Antibody recognition of 5-carboxymethyl-2-hydroxymuconate isomerase

The surface covered by this antibody Fv lay on 5-carboxymethyl-2-hydroxymuconate isomerase from Rhodospirillales. It consisted of helical stretches and a short loop, with aspartates scattered among polar and hydrophobic side chains. The structures were computed, not measured, so every effect on binding should be read as a prediction.

Target sequence: MPHCIVEYAAPLQNQINVSSLVDDLFSGMVDTGLFDPTTIKVRAVPSDHFKTGSDKQLYIHTTVKLLPGRSSQQKETLGQALMDIKAQALAGAAMLSVEVVDLSDAYFK

Starting design: VH: QITLKESGPTLVKPTQTLTLTCTFSGFSDFYSLRRVSWIRQPPGKALEWLALIKYNDGTSNNPSLKSRLTVTKDTSKNQVVLTMTNMDPVDTATYYCARQLLMSPDNYWGQGTLVTVSS VL: DIQMTQSPSSLSTSVGDRVTITCRASQGIRVLLAWYQQKPGKAPKLLIYEATSLASGVASRFSGSGSGTDFTFTISSLQPEDVATYFCQQLRIRPETFGQGTKLEIK

Numbering runs sequentially along each chain, and residues without a VH or VL label belong to the target. Each step was compared with the parent, the best design up to that point.

1. The first replacement was R to V at VH position 34, where arginine lay against V30 and P37 and hydrogen-bonded to the F35 backbone. Predicted binding was weaker. Valine only grazed V30, and VH Y55 lost its V30 contact, suggesting that nothing in this parent made up for the shorter reach.

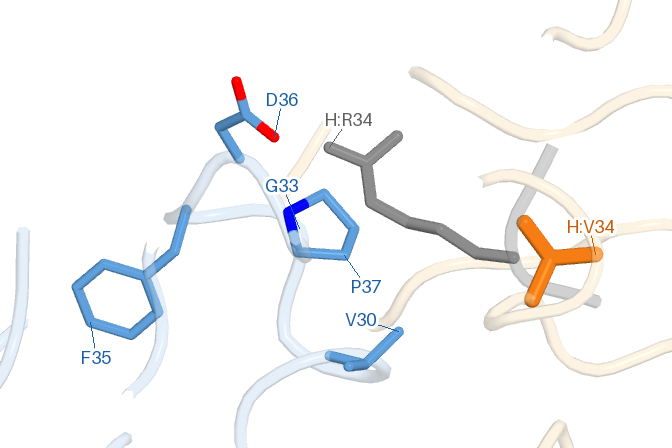
VH R to V at position 34 near V30, F35 and P37, with the old side chain gray, the new one orange and target residues blue. Here and below, any dashes link polar atoms that lie close in one sampled model; the text counts only contacts that most of the models share.

2. At VH position 103, M to F replaced a side chain nestled among T32, L34, Q74 and T77, on a residue sharing a backbone hydrogen bond with T32. The variant was expected to be a far weaker binder. It could not be placed reliably, perhaps because a rigid ring did not fit where flexible methionine had.

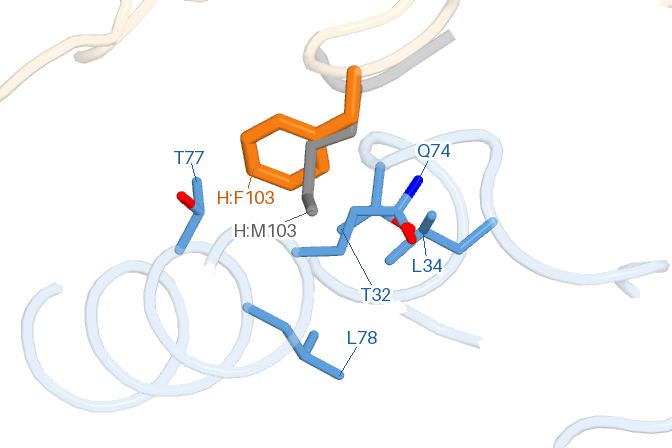
VH M to F at position 103, among T32, L34, Q74 and T77.

3. R to S at VL position 30 removed an arginine that hydrogen-bonded to Q80 and paired with D84. Predicted binding was essentially unchanged, and the parent stayed. Serine made little contact, but VL V31 and VL L32 settled against Q73 and T77, possibly offsetting the loss.

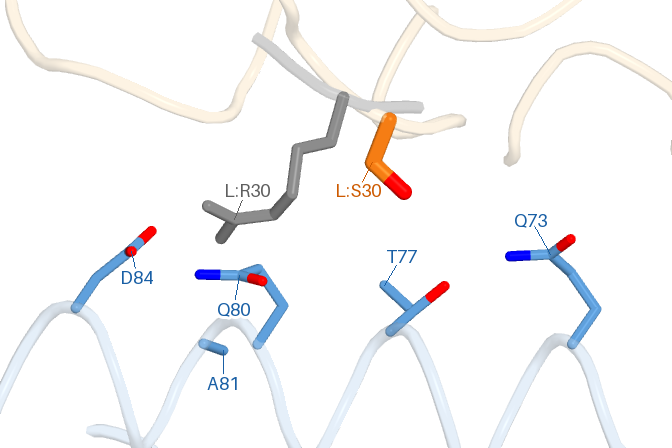
VL R to S at position 30, beside T77, Q80 and D84.

4. This step combined two VH replacements: R to V at position 35, which had brushed D31, and M to E at position 103, which had sat between L34 and T77. Predicted binding was far weaker. No dependable complex emerged; burying a charge in the methionine site was a plausible cause, though not an isolated one.

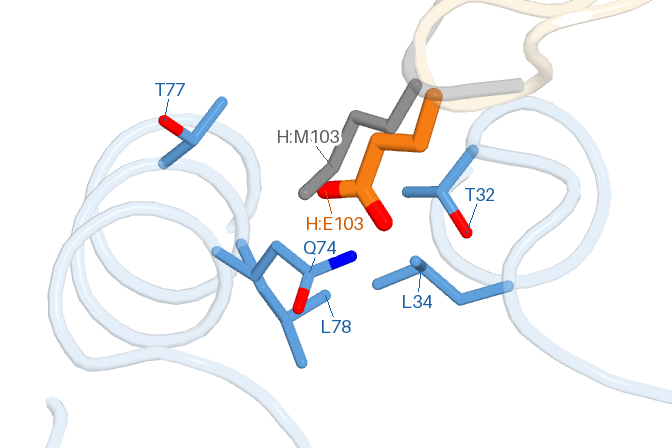
VH M to E at position 103, overlaid on the parent's pose near L34, T77 and L78.

5. R to E at VL position 92 reversed the charge of a residue salt-bridged to D84. A far weaker binder was expected. The binding geometry was uncertain, but repulsion between two carboxylates offered a likely explanation.

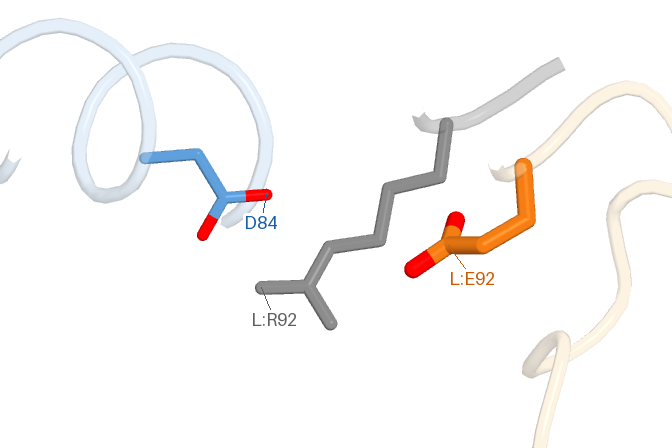
VL R to E at position 92, beside D84.

6. Y to L at VH position 55 exchanged a ring that rested on F26 and V30. Predicted binding held about level, and the parent was retained. Leucine kept the V30 contact, while a new salt bridge from VH R35 to D31 may have balanced two hydrogen bonds lost elsewhere.

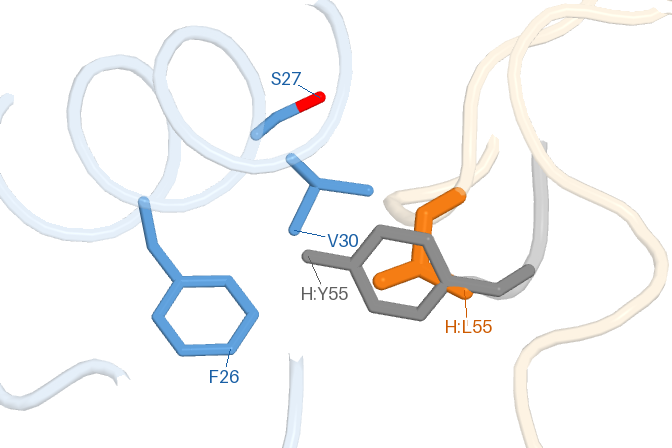
VH Y to L at position 55, near F26, S27 and V30.

7. L to N at VH position 102 accompanied E to H at VL position 50. Leucine had touched D31, and glutamate had hydrogen-bonded to T77. The pair gave weaker predicted binding. Histidine kept the T77 bond and added packing, whereas asparagine held D31 only through its backbone. Lost leucine packing may have mattered, but the effects were not separated.

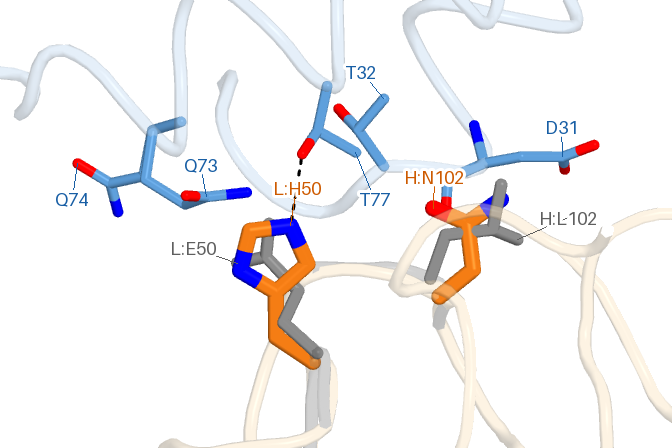
VL E to H at position 50 and VH L to N at position 102, with D31, Q74 and T77.

8. In VH, R to K at position 34 was joined by L to F at position 101. Arginine had contacted V30, F35 and P37, and leucine D31 and G33. Predicted binding scarcely moved, so neither was kept. Lysine made no lasting contact, but phenylalanine added T32 and nearby salt bridges rearranged, perhaps in compensation.

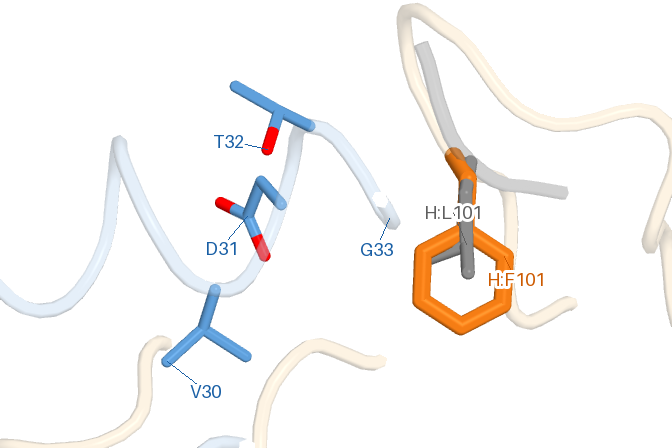
VH L to F at position 101, alongside D31, T32 and G33.

9. G to K at VH position 58 came with R to V at VL position 30. Glycine had lacked a steady partner, while arginine had engaged Q80 and D84. Predicted binding was stronger, and this variant became the parent. Lysine paired with D24, valine lay against T77 and Q80, and neighboring VL residues gained packing. Either the new charge pair or the closer fit could have contributed.

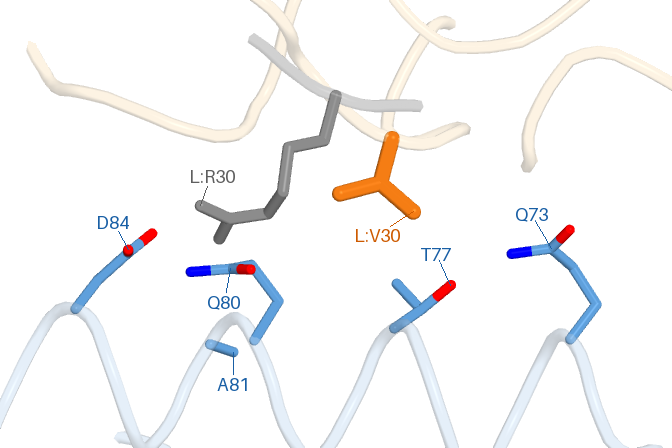
VL R to V at position 30, near T77, Q80 and D84.

10. K to R at VH position 54 was paired with V to L at VL position 30. Lysine had bonded to S27 and D31, and valine had touched T77 and Q80. With predicted binding about the same, the parent stood. Arginine kept the D31 salt bridge and leucine the Q80 contact, which apparently sufficed.

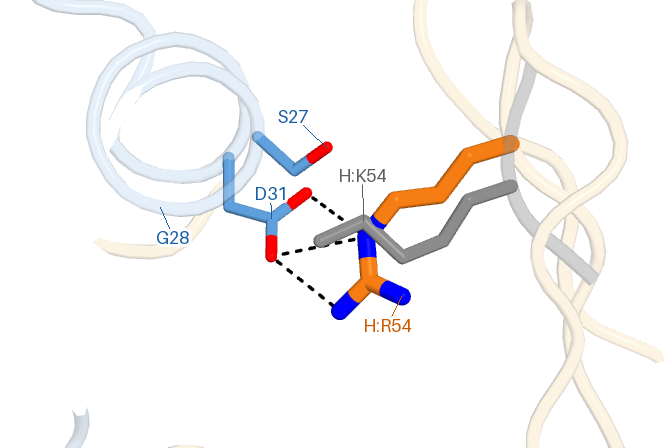
VH K to R at position 54, beside S27 and D31.

11. R to Y at VH position 35 and R to S at VL position 92 removed two arginines, the first skimming D31 and the second contacting Q80 and D84. The result was expected to be a far weaker binder. Its placement was unresolved; together with step 5, this pointed to the lost D84 salt bridge, without excluding an effect of the tyrosine.

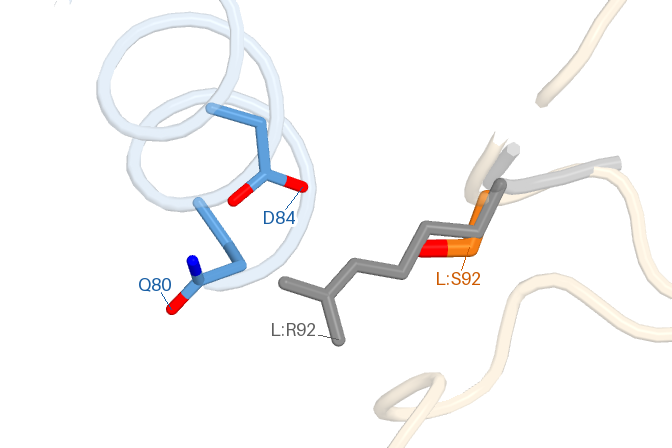
VL R to S at position 92, with Q80 and D84.

12. M to F at VH position 103 was repeated in the current parent, where methionine still met T32, L34, Q74 and T77. Predicted binding was again far weaker. The lack of a reliable arrangement reinforced the inference that shape mattered here as well as hydrophobicity.

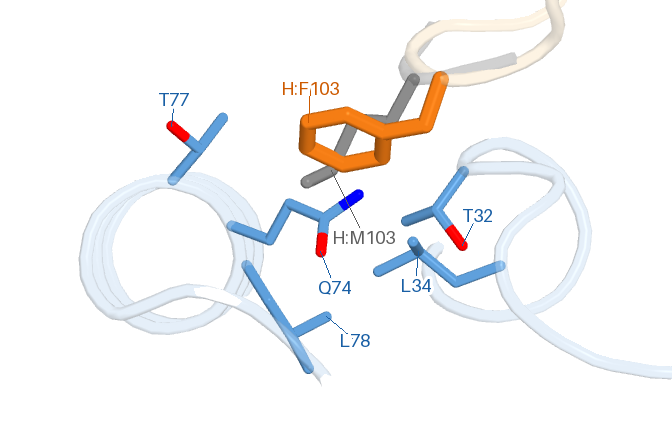
VH M to F at position 103, near L34, Q74, T77 and L78.

13. L to F at VH position 101, which had touched G33, was combined with R to E at VL position 92, which had engaged Q80 and D84. A far weaker binder was expected, and no trustworthy complex was obtained. The charge reversal was the likelier cause, having been damaging alone, whereas the phenylalanine had been tolerated in step 8.

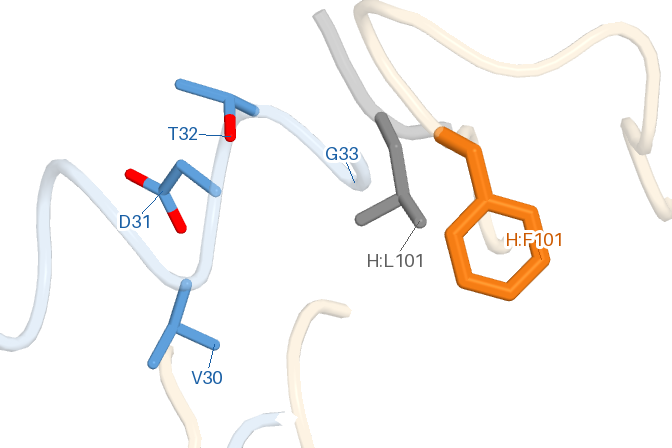
VH L to F at position 101, overlaid on the parent's pose beside D31, T32 and G33.

14. This step joined R to V at VH position 34 with K to R at VH position 54. The old arginine had contacted V30, F35 and P37, and the lysine S27 and D31. Predicted binding was stronger, and both were carried forward. Valine rested on V30, the new arginine bridged D24 and D31, and VH N56 gained contacts with D24 and S27. Neither replacement had helped in steps 1 and 10, so their value seemed to depend on their surroundings.

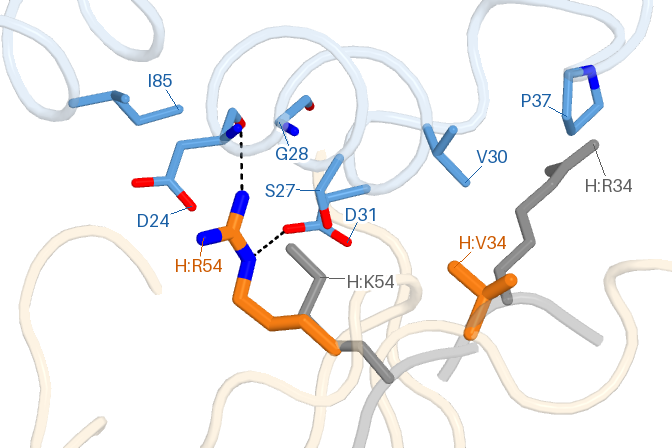
VH K to R at position 54 and R to V at position 34, with D24, V30 and D31.

15. Y to Q at position 55 and N to Y at position 56 altered adjacent VH residues. Tyrosine had covered F26 and V30, while asparagine had hydrogen-bonded to D23 and D24. The variant was expected to be a weaker binder. Glutamine made only glancing contacts and the new tyrosine simply leaned on D23, suggesting a poorer match to both the hydrophobic and acidic patches.

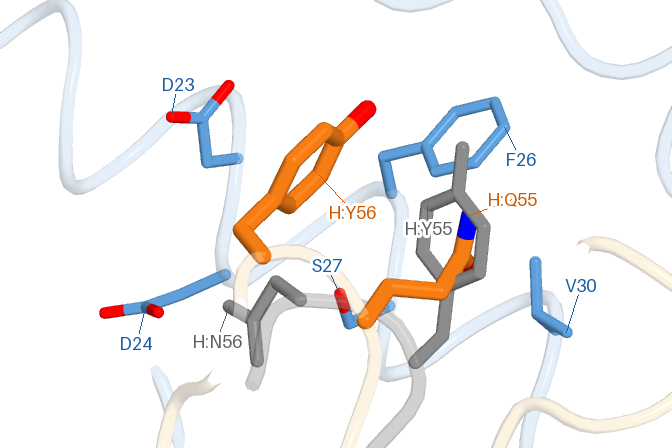
VH Y to Q at position 55 and N to Y at position 56, near D23, D24, F26 and V30.

16. In VH, V to Y at position 34 and R to Y at position 35 replaced residues touching V30 and D31, respectively. Weaker binding was predicted. The rings kept those contacts and added P37, but VH R54 and VH N56 lost hydrogen bonds to D24, possibly because the added bulk shifted their loop.

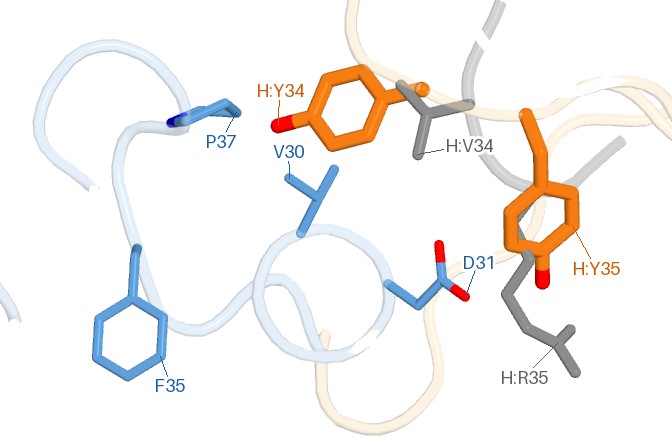
VH V to Y at position 34 and R to Y at position 35, beside V30, D31 and P37.

17. R to P at VL position 94 replaced an arginine that by now only grazed D31. Predicted binding was stronger, and the replacement was kept. Proline had no steady partner; elsewhere VH V34 reached D31 and VH N56 hydrogen-bonded to S27, while VH R54 lost bonds to D31 and the D24 backbone. These contacts did not clearly explain the gain, although proline may have stiffened its loop.

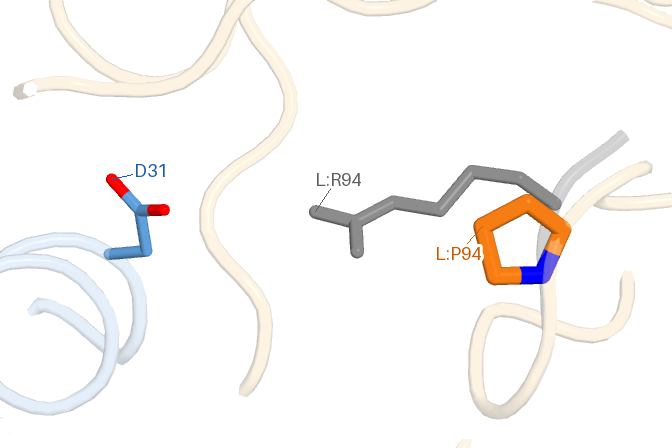
VL R to P at position 94, near D31.

The best design came from step 17 and was expected to be a far stronger binder than the start. It carried the new residues VH V34, VH R54, VH K58, VL V30 and VL P94.

Final design: VH: QITLKESGPTLVKPTQTLTLTCTFSGFSDFYSLVRVSWIRQPPGKALEWLALIRYNDKTSNNPSLKSRLTVTKDTSKNQVVLTMTNMDPVDTATYYCARQLLMSPDNYWGQGTLVTVSS VL: DIQMTQSPSSLSTSVGDRVTITCRASQGIVVLLAWYQQKPGKAPKLLIYEATSLASGVASRFSGSGSGTDFTFTISSLQPEDVATYFCQQLRIPPETFGQGTKLEIK

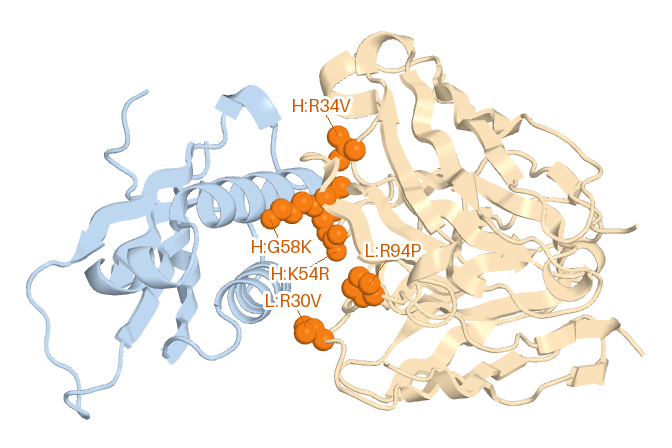
The final complex, with the target pale blue, the binder pale orange and side chains that differ from the start as orange spheres.

The predictions favored two anchors above all: a flexible, hydrophobic methionine at VH position 103, fitted among T32, L34, Q74, T77 and L78, and an arginine at VL position 92 opposite D84. Backbone hydrogen bonds from VH positions 102 and 103 held D31 and T32. Around these, the favored pattern was a hydrophobic side chain at VH position 55 against V30, a small hydrogen-bonding residue at VH position 56 for D23, D24 and S27, and proline at VL position 94. Two further features were supported only as pairs: lysine at VH position 58, facing D24, with valine at VL position 30, and valine at VH position 34 with arginine at VH position 54.

The predictions most clearly disfavored phenylalanine at VH position 103 and a negative charge facing D84. Combinations that put glutamate in the methionine site, removed the VL position 92 arginine, or placed tyrosines at both VH positions 34 and 35 were also best avoided.